Side-chain swaps in a minibinder against a PAS domain-containing protein

The target, a PAS domain-containing protein from Planococcaceae, is represented by this sequence, possibly a single domain: MEKIGFFIQNFMEVLMDQAAIVAPDGTILYTNPEWDLYHLNQVETAPLFTGENIFDLKTSTEVEQLSEGLTNLKQRTTDEVKIRIDAAHQLVARRCLLDSDKEGFVLFNREITAYAN

The starting design is a minibinder of 68 residues: SEKEEYERILDFAKIVVDEVIYNIRKKGLNDEDAIIIIFDLLQIAKDAAGSEDILFDLIDYMRKYKNQ

Backbone model:
């Protein structure tokens, strides 16, 4: 299991929304408390905790969008990926350097803000 | 190298800044609560980098959110 840097964990603990660090192969390396609280309350999805693989999502559409998005981050065709995961949540992903020379991803599970337009 | 480590810490800290600002604005936090969170973030960055230089870099980066 890949280890993440101590500073990454410390930063993740000040976040107010759900966050996770993911290795290039999809292995979840770290989750902050908000991520854990949210996923403990989910009935119909696979548990997405440390040690699990982010690609073990329930629907093939979510897996395809995530795989394409992370590939685009890795290839640097984009710096940020947003994937709608349900009516209320959007997964936002960005590249980060792990405490080694390896790239990984930071994922934020954001609540979707509705506009009045 | 120390330069590479500094840049790695700074790059990740910028990602965290972006997300923290997004959440402060979305949740409508008052200035006092927002300052506490920003201060904690800056202390984490200073401790990780071992240098006060990172504080100036992050504060400068945060200027992009001024008046937004």
């Amino acid at each position: 299991m890949e280890k993440i840097g101590f500073f990454i964990q410390n930063f993740m603990e000040v976040l107010m929304d759900q966050a996770a660090i993911v290795a290039p192969d999809g292995t979840i390396l770290y989750t902050n408390p908000e991520w854990d609280l949210y996923h403990l309350n989910q009935v119909e999805t696979a548990p997405l905790f440390t040690g699990e693989n982010i690609f073990d999502l329930k629907t093939s559409t979510e897996v395809e969008q995530l795989s394409e998005g992370l590939t685009n981050l890795k290839q640097r065709t984009t710096d940020e990926v947003k994937i709608r995961i349900d009516a209320a949540h959007q997964l936002v992903a960005r590249r980060c350097l792990l405490d080694s020379d390896k790239e990984g991803f930071v994922l934020f599970n954001r609540e979707i803000t509705a506009y009045a337009n | 190298s120390e330069k590479e480590e500094y840049e790695r810490i700074l790059d990740f800290a910028k990602i965290v800044v972006d997300e923290v600002i997004y959440n402060i604005r979305k949740k409508g936090l008052n200035d006092e609560d927002a300052i506490i969170i920003i201060f904690d973030l800056l202390q984490i960055a200073k401790d990780a980098a071992g240098s006060e230089d990172i504080l100036f870099d992050l504060i400068d980066y945060m200027r992009k959110y001024k008046n937004q």

The site combines a hydrophobic helical face of the target, including Phe7, Phe11 and Val14, with strands bearing Ile21, Cys96, Leu97, Val106 and Phe108. The target also presents a loop with Leu15, Met16 and Asp17, and further charges at Arg94, Asp99 and Arg110. The binder's first helix spans much of this surface, while its second lies against the helical face and loop. Every gain, loss or lack of change described here is estimated by computation rather than measured, as is every structure. Each variant swaps binder residues in the running best, initially the starting design, and is compared with it.

F12I+E19S is a far poorer predicted binder. Binder Phe12 originally sits among target Phe7, Ile8, Phe11, Ile21 and their hydrophobic neighbours, while binder Glu19 forms a salt bridge with target Arg110. Either swap could be costly, but the variant cannot be placed reliably on the target, so its contacts are unknown.

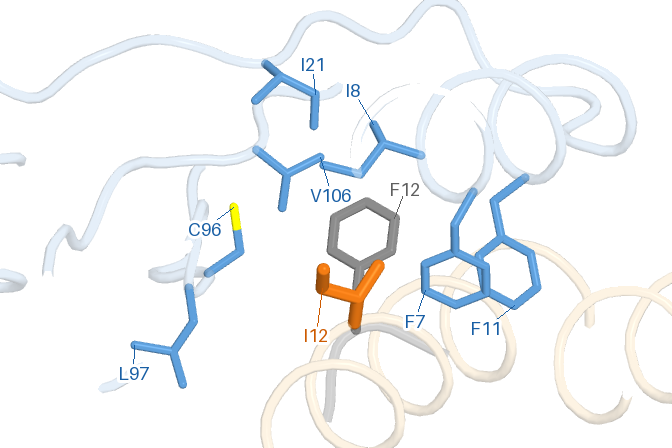
F12I near target Phe7, Ile8, Phe11 and Ile21, with the old side chain gray, the new one orange and target residues blue. In every panel, a dashed line is a polar contact in that particular model; the description keeps to bonds found in a majority of the models.

With V16W, predicted binding is weaker. The valine rests on target Phe11 and Leu15. Tryptophan keeps both, hydrogen bonds to the Phe11 backbone and reaches target Met12, Ala19, Val106 and Phe108. However, binder Phe12 loses touch with target Met12 and Val106, suggesting that the large ring competes with its neighbour for space.

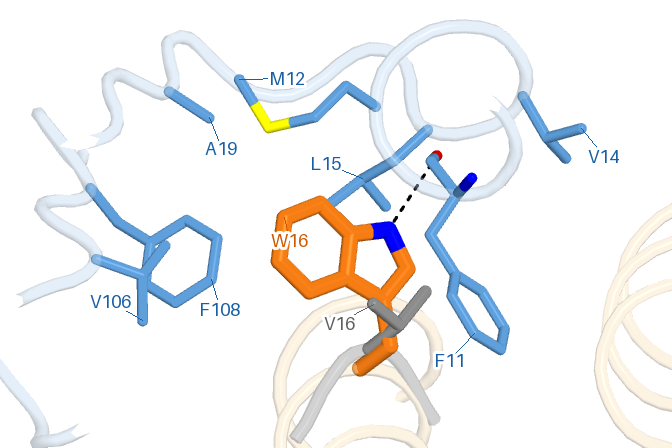
V16W with target Phe11, Met12, Leu15 and Val106.

F12I+E19A ranks far worse. Binder Ile12 touches the target's helical face but no longer reaches its strands, probably because it is shorter than phenylalanine and lacks the broad ring. Binder Ala19 retains only target Phe108. The separate cost of each swap is not resolved.

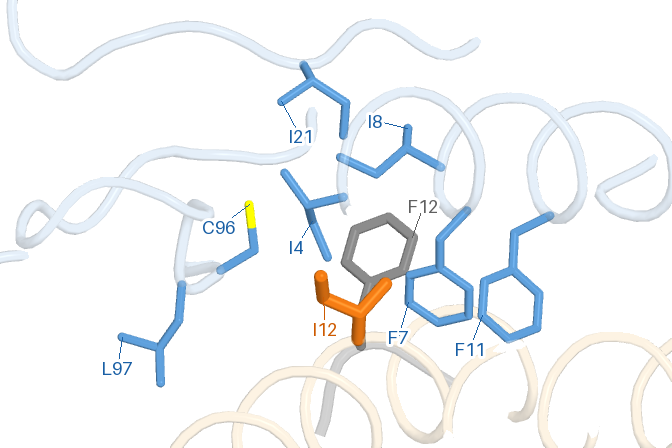
F12I beside target Ile4, Phe7, Phe11 and Ile21.

I9T+F12I is predicted to diminish binding greatly. Binder Ile9 and Phe12 both lie against target Phe7, so the swaps plausibly strip hydrophobic cover from the same patch. No dependable model of the complex emerges to confirm this.

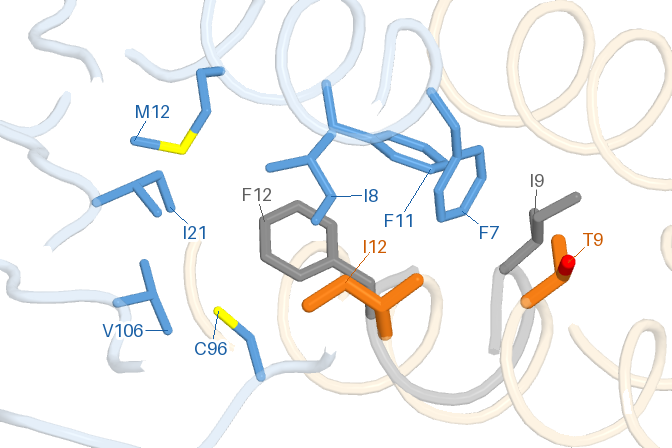
I9T and F12I with target Phe7, Ile8 and Phe11.

A45V ranks about the same and is not kept. The alanine touches target Phe11, whereas valine finds no steady partner and the binder shifts. Binder Arg8 and Ile9 leave target Phe7, binder Val16 meets it, and binder Asp11 pairs with target Arg95. These changes may roughly cancel.

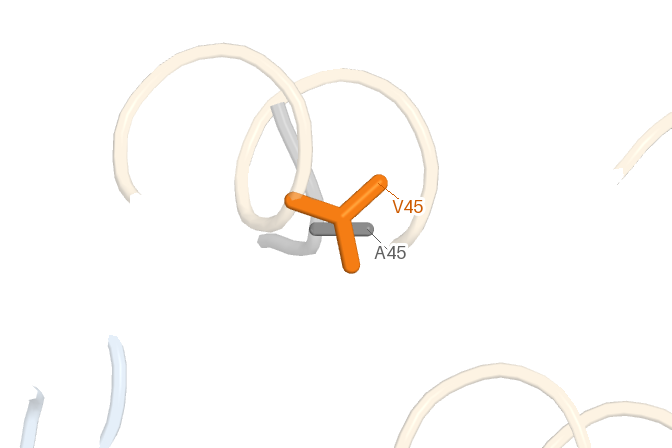
A45V, with the old binder overlaid on the new pose.

N23W+I44N brings a predicted loss. Binder Trp23 preserves the asparagine's contact with target Met16 and its hydrogen bond to target Asp17. At position 44, asparagine keeps target Phe11 but trades Asn10 and Val14 for Phe7. A polar amide may suit these aromatic surroundings poorly, although either swap could be responsible.

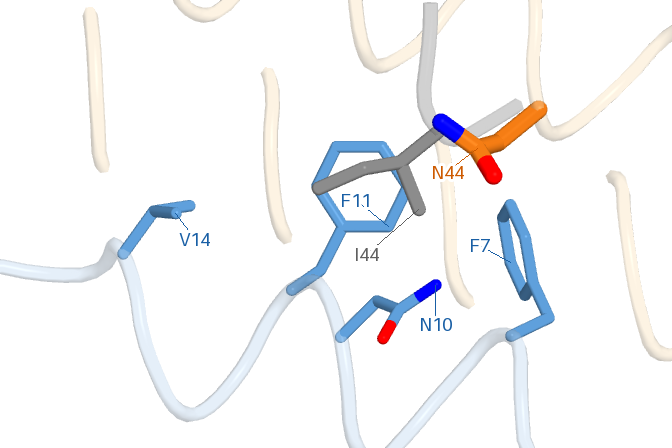
I44N against target Phe7, Asn10, Phe11 and Val14.

D18H is a poorer predicted binder. The aspartate forms a salt bridge with target Arg94, whereas histidine, largely uncharged at neutral pH, only grazes target Arg110. Little else changes, making the lost charge pair the likely cause.

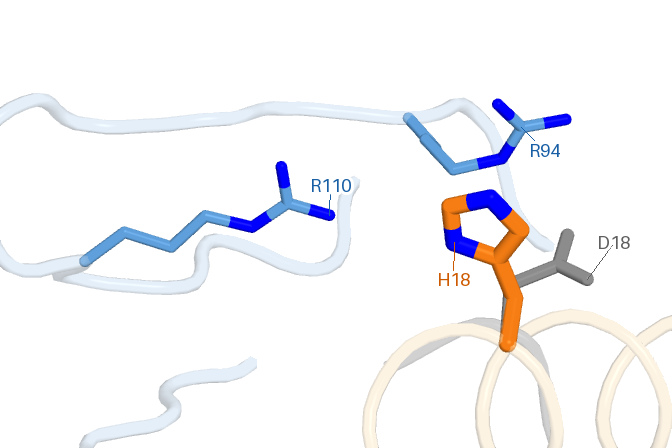
D18H with target Arg94 and Arg110.

For E19I, predicted binding is much weaker. The glutamate lies against target Leu15, Asp17 and Phe108 and pairs with target Arg110. Isoleucine removes the charge and adds branched bulk near the backbone, which may fit badly, but the modelled arrangement is too uncertain to tell.

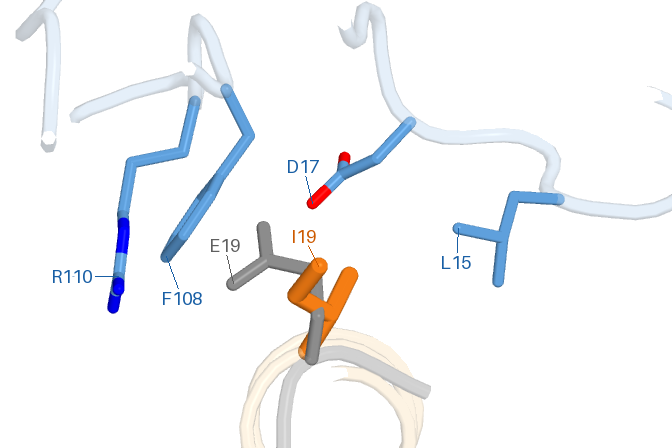
E19I among target Leu15, Asp17, Phe108 and Arg110.

I44Y produces a large predicted loss. The isoleucine nestles against target Asn10, Phe11 and Val14, where there may be too little room for a tyrosine ring. This remains an inference, since the variant has no trustworthy placement.

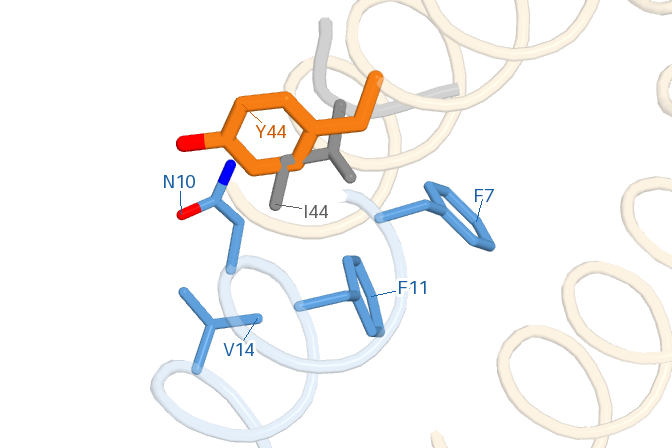
I44Y beside target Phe7, Asn10, Phe11 and Val14.

E19A+L29V is a better predicted binder and becomes the running best. Binder Ala19 keeps target Phe108 and gives up the salt bridge to target Arg110, but the swap also removes a negative charge beside target Asp17. Binder Val29 loses the leucine's contact with target Met16, whose backbone now accepts a hydrogen bond from binder Lys27. Relieving repulsion without isoleucine's bulk may explain the gain, though neither swap is tested alone. The result also points to F12I as the likelier liability in F12I+E19A.

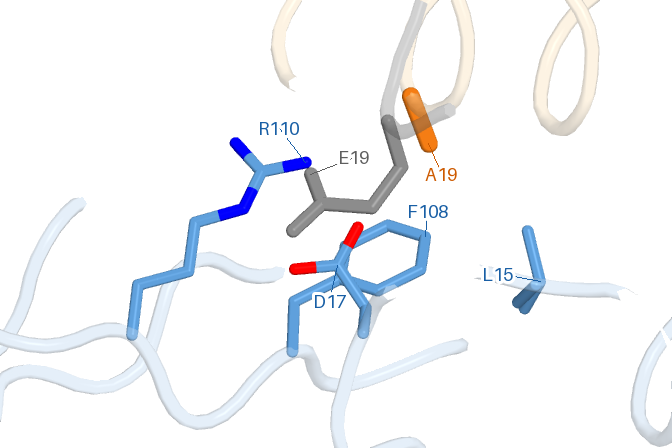
E19A among target Leu15, Asp17, Phe108 and Arg110.

D18A+I44N ranks far worse than this new running best. Binder Ala18 cannot maintain the salt bridge to target Arg94, and binder Asn44 keeps target Phe11 while losing Asn10 and Val14. The variant thus gives up both a charge pair and hydrophobic packing, and each may contribute.

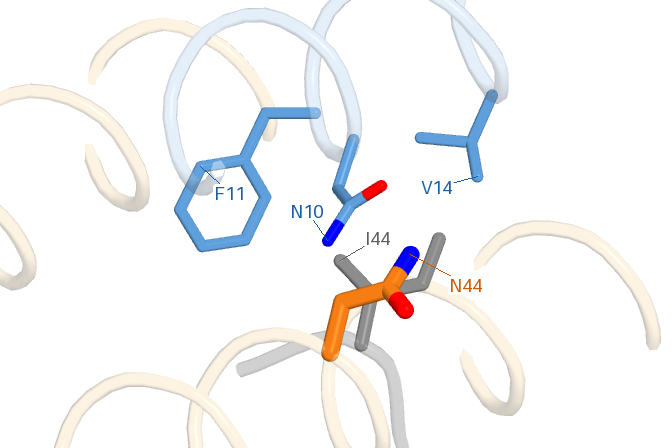
I44N with target Asn10, Phe11 and Val14.

R8I is predicted to boost binding and joins E19A+L29V in the running best. Isoleucine retains the arginine's contacts with target Phe7, Leu97 and Asp99 and adds target Lys3, at the price of a hydrogen bond to the backbone of target Ser100. New hydrogen bonds link binder Glu4 to target Ser100 and binder Asp11 to the backbone of target Leu97. A compact hydrophobic side chain may let this end of the helix settle more snugly.

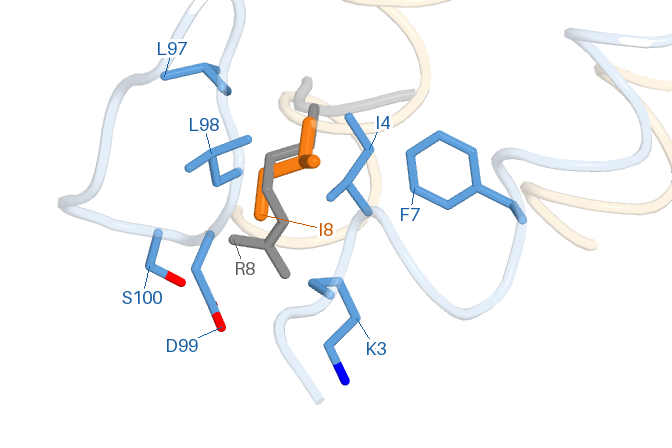
R8I near target Lys3, Phe7, Leu97, Asp99 and Ser100.

With D11N+F12I, predicted binding is far weaker. Binder Asn11 makes the same backbone hydrogen bond to target Leu97 as the aspartate. Binder Ile12, by contrast, holds target Phe7 and Ile8 but loses Ile4, Phe11 and Ile21. The contacts implicate the missing ring, without excluding a cost from the missing charge.

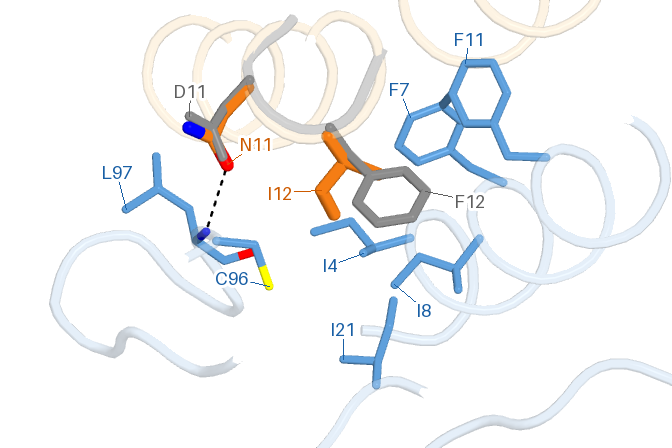
D11N and F12I with target Phe7, Ile8, Phe11 and Leu97.

E4V+I44T is a much poorer predicted binder. Binder Val4 still touches target Ser100 but lacks the glutamate's hydrogen bond. Binder Thr44, smaller and more polar than isoleucine, keeps target Asn10 and Phe11 but falls short of Val14. Both losses may matter.

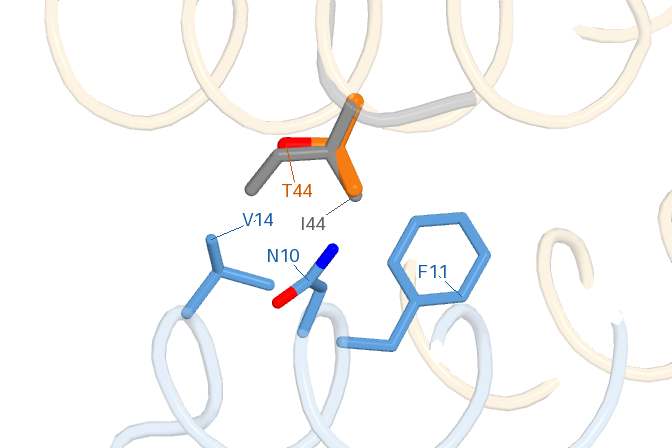
I44T against target Asn10, Phe11 and Val14.

F12I+N23Y leads to a large predicted loss. Binder Ile12 retains only target Ile8 and Phe11, again suggesting an underfilled hydrophobic cluster. Binder Tyr23 stays on target Met16 without the asparagine's hydrogen bond to target Asp17, and binder Lys27 loses its bond to the same loop.

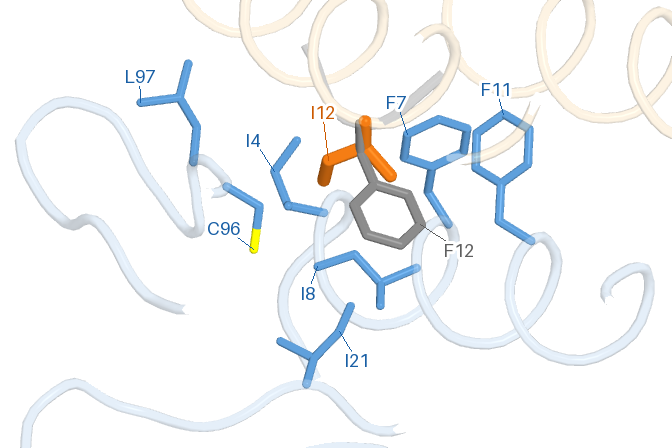
F12I among target Phe7, Ile8, Phe11 and Ile21.

N23K ranks worse. Lysine replaces the asparagine's hydrogen bond to target Asp17 with a salt bridge and also bonds to the backbone of target Met16, so the local contacts do not explain the result. Farther away, binder Glu4 loses its hydrogen bond to target Ser100, hinting that the lysine disturbs the seating of the helix.

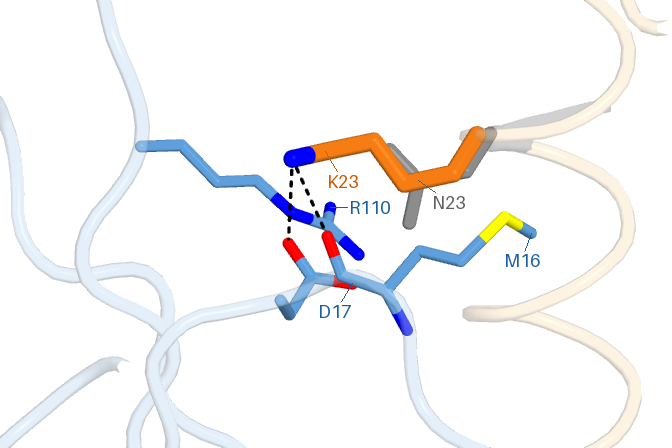
N23K with target Met16, Asp17 and Arg110.

V29L+F56K leaves predicted binding essentially unchanged and is not adopted. Restored binder Leu29 touches target Met16 again, while binder Lys27 loses its hydrogen bond there. Binder position 56 has no steady target contact with either side chain. Unless the swaps offset each other, this suggests that E19A supplies most of the gain in E19A+L29V.

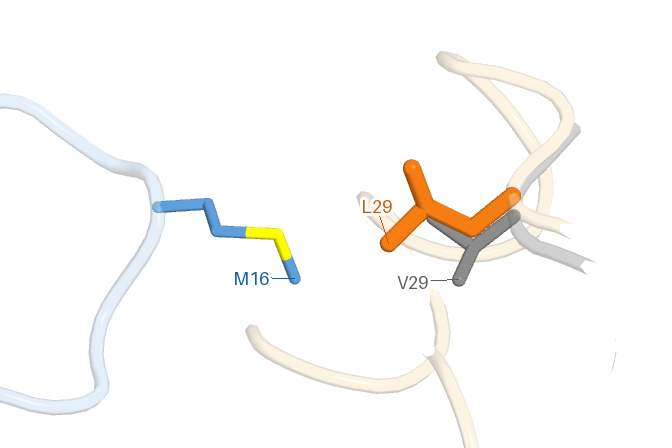
V29L beside target Met16.

E5V+I44Q is predicted to diminish binding sharply. Binder position 5 exchanges target Lys3 for Ile4, and binder Gln44 hydrogen bonds to target Asn10 but leaves Val14. The binder shifts, and its Ile8 and Ile9 lose target Phe7 and Phe11, respectively. The new polar bond apparently cannot repay the disrupted packing, whichever swap causes it.

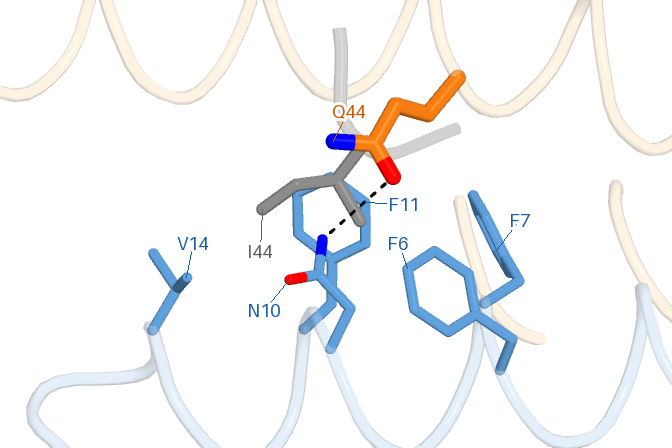
I44Q with target Phe7, Asn10, Phe11 and Val14.

The best design overall carries R8I+E19A+L29V, ranks far better than the start and has a confidently predicted interface. Its sequence is: SEKEEYEIILDFAKIVVDAVIYNIRKKGVNDEDAIIIIFDLLQIAKDAAGSEDILFDLIDYMRKYKNQ

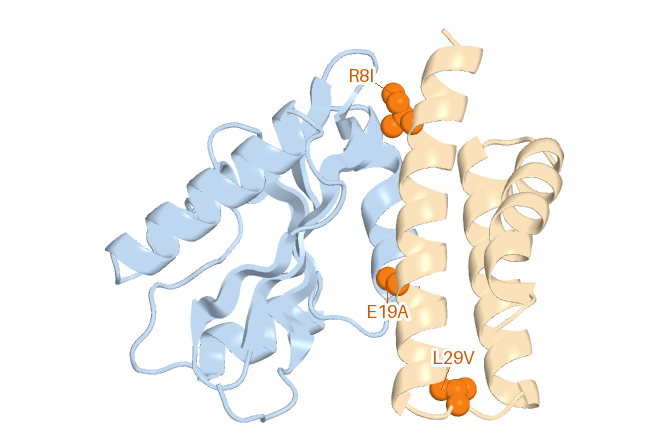
The final complex, with the target pale blue, the binder pale orange and the side chains that differ from the start as orange spheres.

The predictions favor a binder that covers the target's hydrophobic face with closely fitted side chains. Binder Phe12 appears central, its ring lying among target Phe7, Ile8, Phe11 and Ile21. Every variant with isoleucine there ranks far worse, although each carries a second swap. Around it, the binder is best served by aliphatic residues: Ile8 against target Phe7 and Leu97, Val16 against target Phe11 and Leu15, and Ile44 against target Phe11 and Val14. Binder position 19 appears to prefer a small, neutral alanine beside target Phe108, while positions 29, 45 and 56 seem to tolerate the alternatives tried.

Among polar contacts, the predictions favor keeping binder Asp18 opposite target Arg94 and binder Asn23 opposite target Asp17, with possible support from the hydrogen bonds of binder Glu4 and Asp11. On the binder, they argue against large aromatic rings at 16 and 44, isoleucine at 19, lysine at 23 and, on the evidence of paired swaps, polar side chains at 44. Extra contacts at one position are a poor guide when they come at the expense of the rest of the interface.